# Designing a nanobody against a DUF4168 domain-containing protein

The target, a DUF4168 domain-containing protein from Flavobacteriales: MKKLFLTLTLALASTALFAQIPSMNSMGIDPGKQTDMLMEQLASKIDMSDEQVAKMTDIHNEFFKAADKIVESGTMEQMNKLMGEKDSKVQSLLSKEDFIKYKEVTKQSTGALLDKMRKKSKE

The starting nanobody: QVQLQESGGGLVQSGGSLRLSCAASRNILSFVKMGWYRQAPGNQRELVASIRSDGTTKYVDSVKGRFTISRDIAENTVYLQMNSLNPEDTAVYYCKGTTVGGGLKNDYWGKGTQVTVSS

A model of the two together, with the target as the first chain:
């Protein structure tokens, strides 16, 4: 039982380990795949309506697409602004309780994006 | 294609027990949530118990302490152990699985299994 649960967790995050390095550590991961992985992780913890799933998917497709460009050739200020705009849109869609869970789920990937920006600025 | 097949329903005396099974045609962890719902004649289908892929369970108040949802991942099966049954538990019980992907939330339902509790 525990081994199967652990295996599923690893399989669900096989291309992007949610608890470790976000997809931004590897160039070329499709934004849609990043979004689907996030949405599966979120839906494992919160109940979302059909409308919330659709809108959250759109928000994160736009977010990952823009984030890839900012990592490529943007600034830390642009990334912070993008993250703030994404969080504002998500906060307007979710209940207070679900938004707290959303922030917990995305905490490590957000930190890893910012760390990647810091490394890129040294190059 | 997704298929869910319930079994284990039947006629039981008040105070008795039944175990319902829901066999899935795919890995049950590919559902973000699975659960048991029931519908008595003339009523809306209502949640009984659910289990998320992370293992978190939820129960409606009327069954807490009497019903237990569980799963066997290797057998792709979700269970509902029903103890201390009373006539108000009489209903058709349905298994449901939910997937999320590509901007869509999809619900899949089994055909249902009848549970009848005699006084």
């Amino acid at each position: 039982m525990k081994k199967l649960f652990l295996t599923l967790t690893l399989a669900l995050a096989s291309t992007a380990l949610f608890a470790q390095i976000p997809s931004m550590n590897s160039m070329g991961i499709d934004p849609g795949k990043q979004t689907d992985m996030l949405m599966e992780q979120l839906a494992s913890k919160i109940d979302m309506s059909d409308e919330q799933v659709a809108k959250m998917t759109d928000i994160h497709n736009e977010f990952f697409k823009a984030a890839d460009k900012i990592v490529e050739s943007g600034t830390m200020e642009q990334m912070n602004k993008l993250m703030g705009e994404k969080d504002s849109k998500v906060q307007s869609l979710l209940s207070k309780e679900d938004f707290i869970k959303y922030k917990e789920v995305t905490k490590q990937s957000t930190g890893a994006l910012l760390d990647k920006m810091r490394k890129k600025s040294k190059e | 294609q997704v298929q869910l097949q319930e079994s284990g329903g039947g006629l039981v005396q008040s105070g008795g027990s039944l175990r319902l099974s829901c066999a899935a045609s795919r890995n049950i962890l590919s559902f973000v949530k699975m659960g048991w719902y029931r519908q008595a004649p003339g009523n809306q289908r209502e949640l009984v118990a659910s289990i998320r892929s992370d293992g978190t369970t939820k129960y409606v108040d009327s069954v807490k302490g009497r019903f237990t949802i569980s799963r066997d991942i290797a057998e792709n099966t979700v269970y509902l152990q029903m103890n201390s049954l009373n006539p108000e538990d009489t209903a058709v019980y349905y298994c449901k699985g939910t997937t999320v992907g590509g901007g869509l939330k999809n619900d899949y339902w089994g055909k249902g299994t009848q549970v009848t509790v005699s006084s």

The site is mostly helical, spanning target residues D36 to T57, with a loop from I46 to S49. In the binder's CDR1, V32 rests on target A43 and K33 forms a salt bridge with target D47. In CDR2, R52 also pairs with target D47, while D54 pairs with target K45. In CDR3, V100 packs against target M39 and A43, the G102 backbone hydrogen-bonds to target D36, and K105 hydrogen-bonds to the target's M48 backbone.

Residues belong to the binder unless marked as the target's, and numbering is sequential along each chain, not an antibody scheme. All structures and outcomes here are computed, not measured. Each trial modifies, and is compared with, the best design so far.

## Trial 1

Problem: What does G103L+L104F do in CDR3?

Solution: Predicted affinity is far lower, and no reliable pose emerges. Originally, G103 grazes target D36, V53, A54 and T57, and L104 grazes target V53. Added bulk may crowd these helices, though either replacement could be responsible.

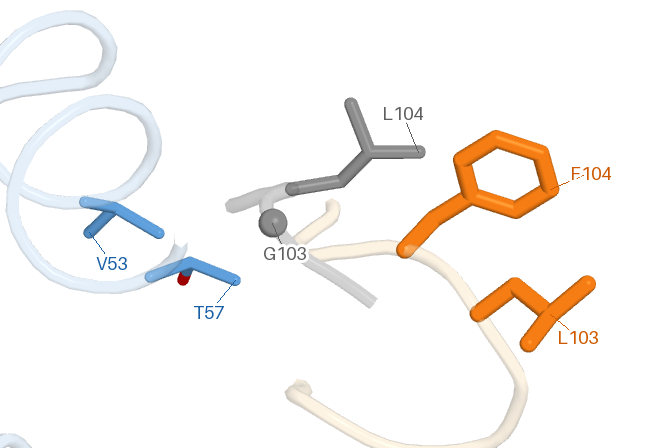
G103L+L104F on the earlier pose near target V53 and T57, with old side chains gray, new ones orange and target residues blue. Dashes in these pictures mark polar contacts in a single prediction; the discussion ignores those that don't recur across predictions.

## Trial 2

Problem: How does G55T in CDR2 fare?

Solution: Predicted affinity is about the same. Neither residue holds a steady contact with the target, and new packing between D54 and target S44 brings no evident benefit.

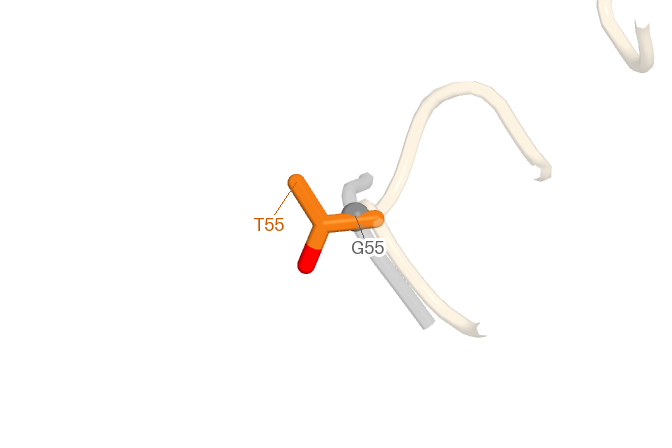
G55T, with no target residue close enough to draw.

## Trial 3

Problem: What follows from G102S+G103K in CDR3?

Solution: Predicted affinity drops sharply, leaving no trustworthy pose. Both glycines lie against the target, with G102 hydrogen-bonded to target D36. Side chains here may cost space or backbone flexibility.

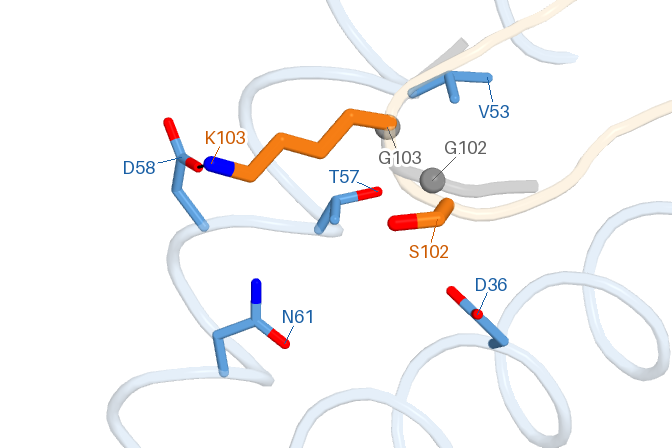
G102S+G103K with target D36, V53, T57, D58 and N61.

## Trial 4

Problem: What happens with D54N+K105R, across CDR2 and CDR3?

Solution: Predicted affinity is lower. Neutral N54 loses the salt bridge to target K45 and only brushes target S44 and K45. R105 trades the hydrogen bond to the target's M48 backbone for a salt bridge with target D50. Either loss might outweigh that gain.

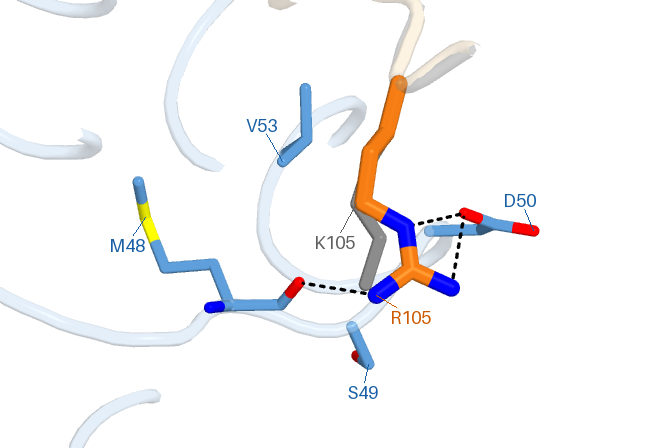
K105R with target M48, S49, D50 and V53.

## Trial 5

Problem: Does S53Q in CDR2 matter?

Solution: Predicted affinity hardly moves. Serine skims target S44, whereas the longer glutamine hydrogen-bonds to target E40. That bond may only repay the cost of displacing water and ordering a flexible side chain.

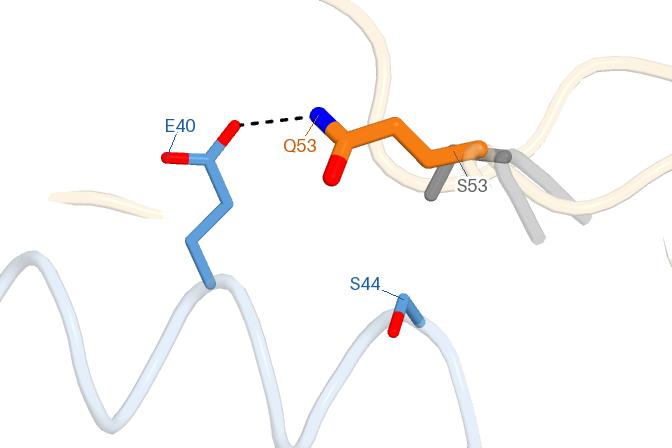
S53Q with target E40 and S44.

## Trial 6

Problem: How does CDR3 respond to V100I+G102H?

Solution: The pair lowers predicted affinity, and the pose shifts. I100 keeps target A43 but exchanges target M39 for V53. H102 retains the backbone hydrogen bond to target D36 and adds further hydrogen bonding there. The larger residues may unseat the loop.

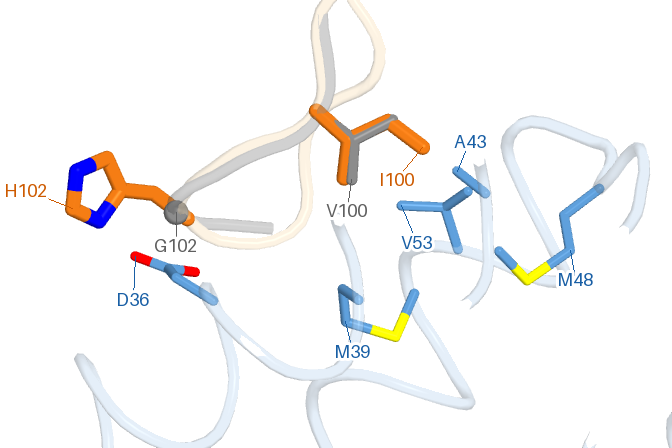
V100I+G102H with target D36, M39, A43, M48 and V53, the old binder overlaid on the new pose.

## Trial 7

Problem: What is the effect of V32S in CDR1?

Solution: Predicted affinity stays level. Serine packs against target A43 as valine does, and D54 gains contact with target S44. A small polar side chain apparently serves as well as a small hydrophobic one.

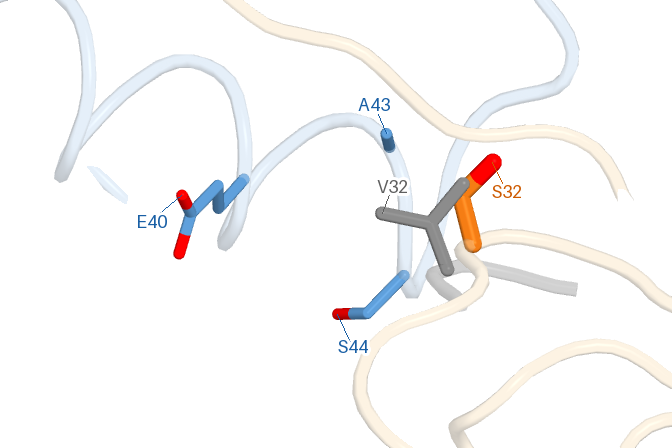
V32S with target E40, A43 and S44.

## Trial 8

Problem: What does G102N do in CDR3?

Solution: It leaves predicted affinity essentially unchanged. The hydrogen bond to target D36 survives, since it comes from the binder's backbone. Position 102 can therefore carry a side chain, which shifts suspicion in trial 3 toward G103K.

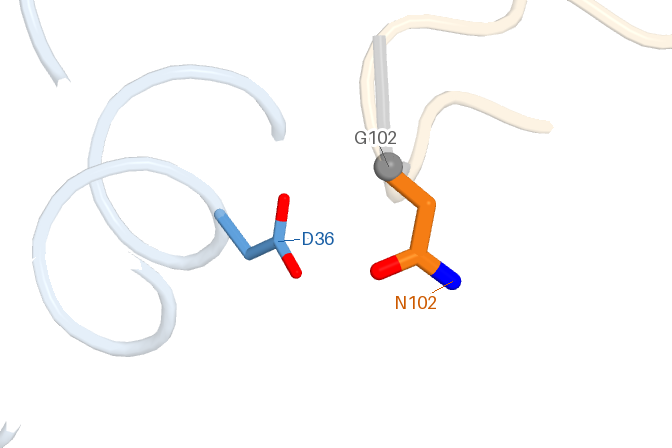
G102N with target D36.

## Trial 9

Problem: How does L29I+G103A, across CDR1 and CDR3, turn out?

Solution: Predicted affinity is much lower, with no dependable pose. L29 has no steady target contact to lose, while G103 lies close to the target's helices. Even a methyl group may be too much at 103, although that position is never changed alone.

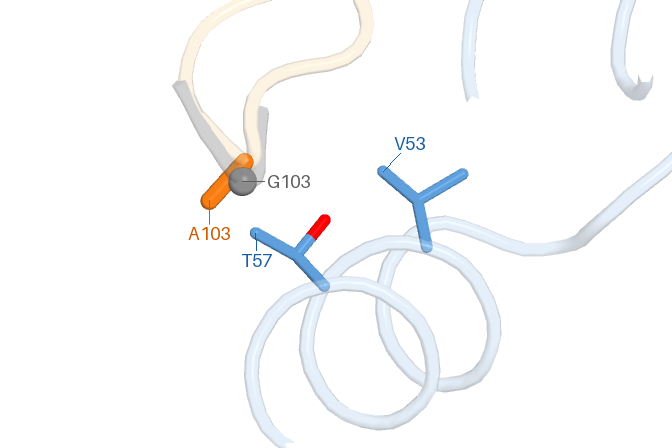
G103A with target V53 and T57.

## Trial 10

Problem: What comes of L104A in CDR3?

Solution: There is no appreciable change in predicted affinity. Alanine, like leucine, only grazes target V53, so the larger hydrophobic side chain seems to contribute little.

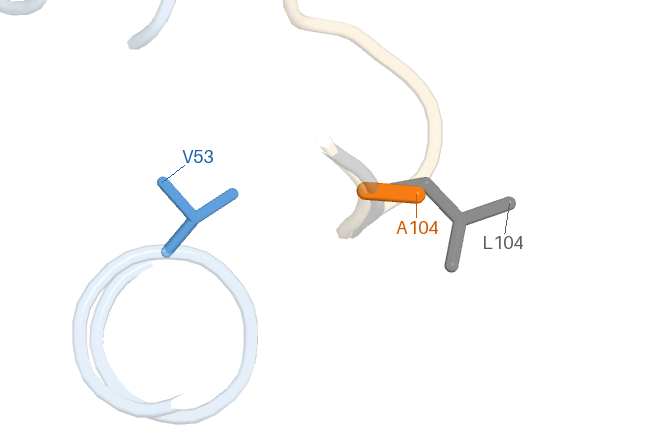
L104A with target V53.

## Trial 11

Problem: What results from L29M+V100G, in CDR1 and CDR3?

Solution: Predicted affinity falls steeply, and the pose becomes uncertain. Glycine removes the side chain that packs against target M39 and A43. Losing this hydrophobic contact is the likelier cause, though L29M may contribute.

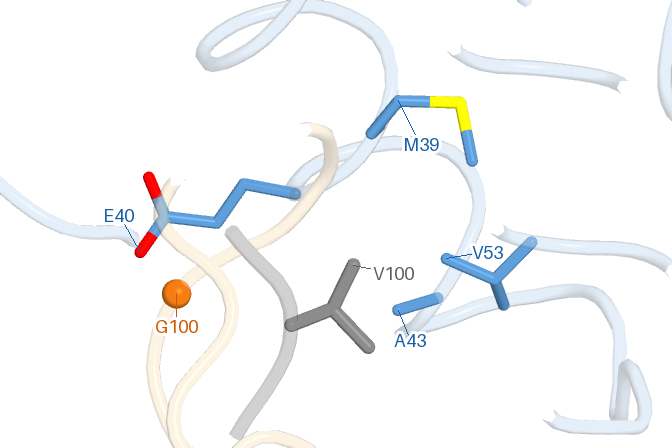
V100G with target M39, E40, A43 and V53.

## Trial 12

Problem: How does S53G in CDR2 fare?

Solution: Predicted affinity is higher, and S53G is carried forward into the best design so far. Glycine touches target S44 as lightly as serine does, but neighboring D54 now packs against target K45. A more flexible backbone may let the loop settle closer, which glutamine would not offer.

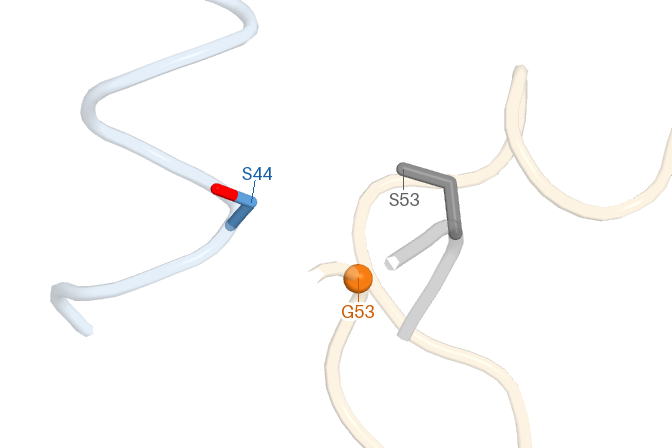
S53G with target S44.

## Trial 13

Problem: What does L29W+D54W do in CDR1 and CDR2?

Solution: Predicted affinity is far lower. Neither tryptophan finds a steady contact, and the packing and salt bridge between D54 and target K45 disappear. Together with trial 4, this suggests that aspartate suits the position beside that lysine.

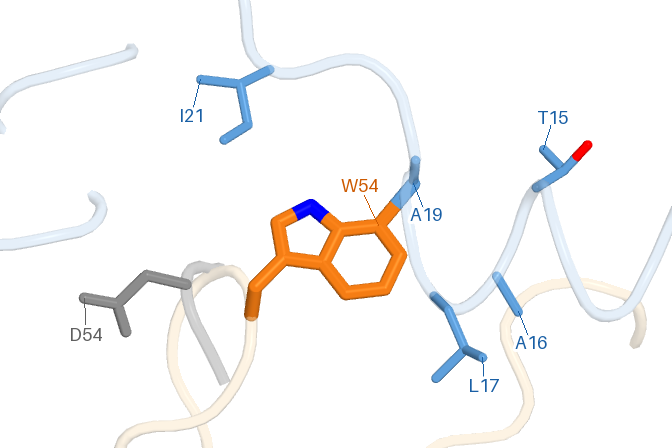
D54W with target T15, A16, L17, A19 and I21, the old binder overlaid on the new pose.

## Trial 14

Problem: What follows from K33S+G101I, in CDR1 and CDR3?

Solution: Predicted affinity goes down. Short, neutral S33 loses the salt bridge to target D47, while I101 packs against target D36, which glycine only brushes. Hydrophobic contact with a carboxylate is probably poor compensation for a charge pair.

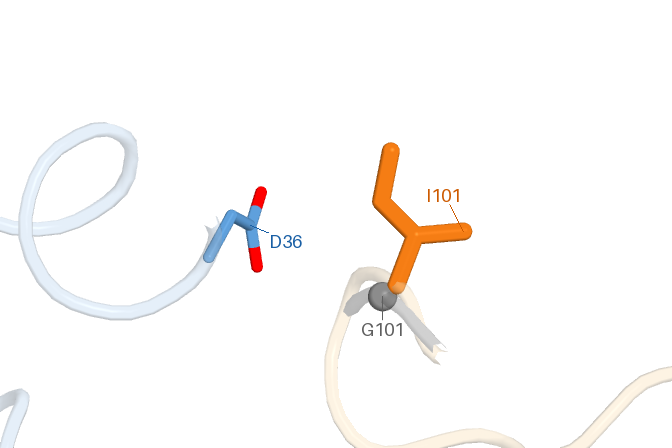
G101I with target D36.

## Trial 15

Problem: What happens with R52L+G102R, across CDR2 and CDR3?

Solution: Predicted affinity is far higher, and both replacements join the best design so far. R52 gives up its salt bridge with target D47 and its hydrogen bonds to the target's backbone at A43, S44 and I46. Leucine instead packs along target S44, K45, I46 and D47. K33 gains packing on target D47, and G53 forms a backbone-to-backbone hydrogen bond with target S44. R102 keeps the backbone bond to target D36.

Compact leucine may let CDR2 fit more snugly, and arginine may complement the acidic target D36. Neither replacement is tested alone, so the credit belongs to the pair.

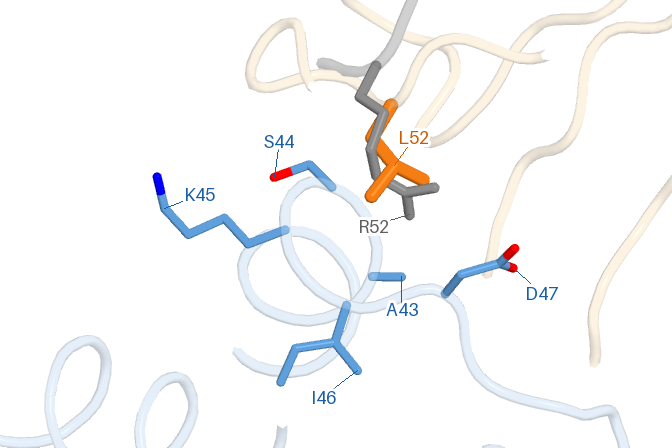
R52L with target A43, S44, K45, I46 and D47.

## Trial 16

Problem: What is the effect of V32M in CDR1?

Solution: Predicted affinity is much lower. Valine packs against target E40 and A43 in this design, whereas methionine contacts target A43 and D47. G53 loses its backbone bond to target S44, and D54 its packing there. Since serine is tolerated in trial 7, length is the likely difficulty: methionine may push CDR2 away.

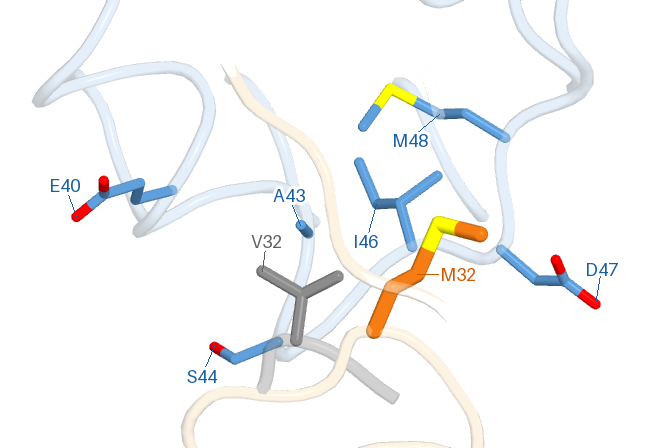
V32M with target E40, A43, S44, I46, D47 and M48.

## What this target wants

The overall best design comes from trial 15 and carries R52L+S53G+G102R. Its predicted affinity is far higher than that of the start, and its interface is modelled with confidence.

Its sequence: QVQLQESGGGLVQSGGSLRLSCAASRNILSFVKMGWYRQAPGNQRELVASILGDGTTKYVDSVKGRFTISRDIAENTVYLQMNSLNPEDTAVYYCKGTTVGRGLKNDYWGKGTQVTVSS

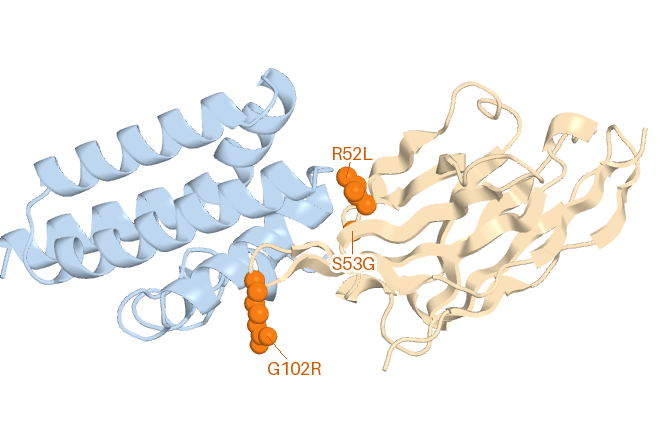
The final complex, with the target pale blue, the binder pale orange and side chains that differ from the start as orange spheres.

The predictions favor a CDR2 that lies close along target S44 to D47. L52 supplies packing, the G53 and D54 backbones hydrogen-bond with target S44, and D54 rests against target S44 and K45. Positive side chains meet the target's acids: K33 and K58 pair with target D47, and K105 pairs with target D50 while bonding to the target's M48 backbone.

Around target A43, the predictions favor compact side chains, with valine or serine at 32 and valine at 100, which also covers target M39. Position 102 reaches target D36 through its backbone and accommodates asparagine or arginine. Position 103 appears to need glycine, while 55 and 104 tolerate the replacements tried.

The changes to avoid are a long side chain at 32 and, on the weaker evidence of paired replacements, any side chain at 103, glycine at 100, or loss of the charges at 33 and 54.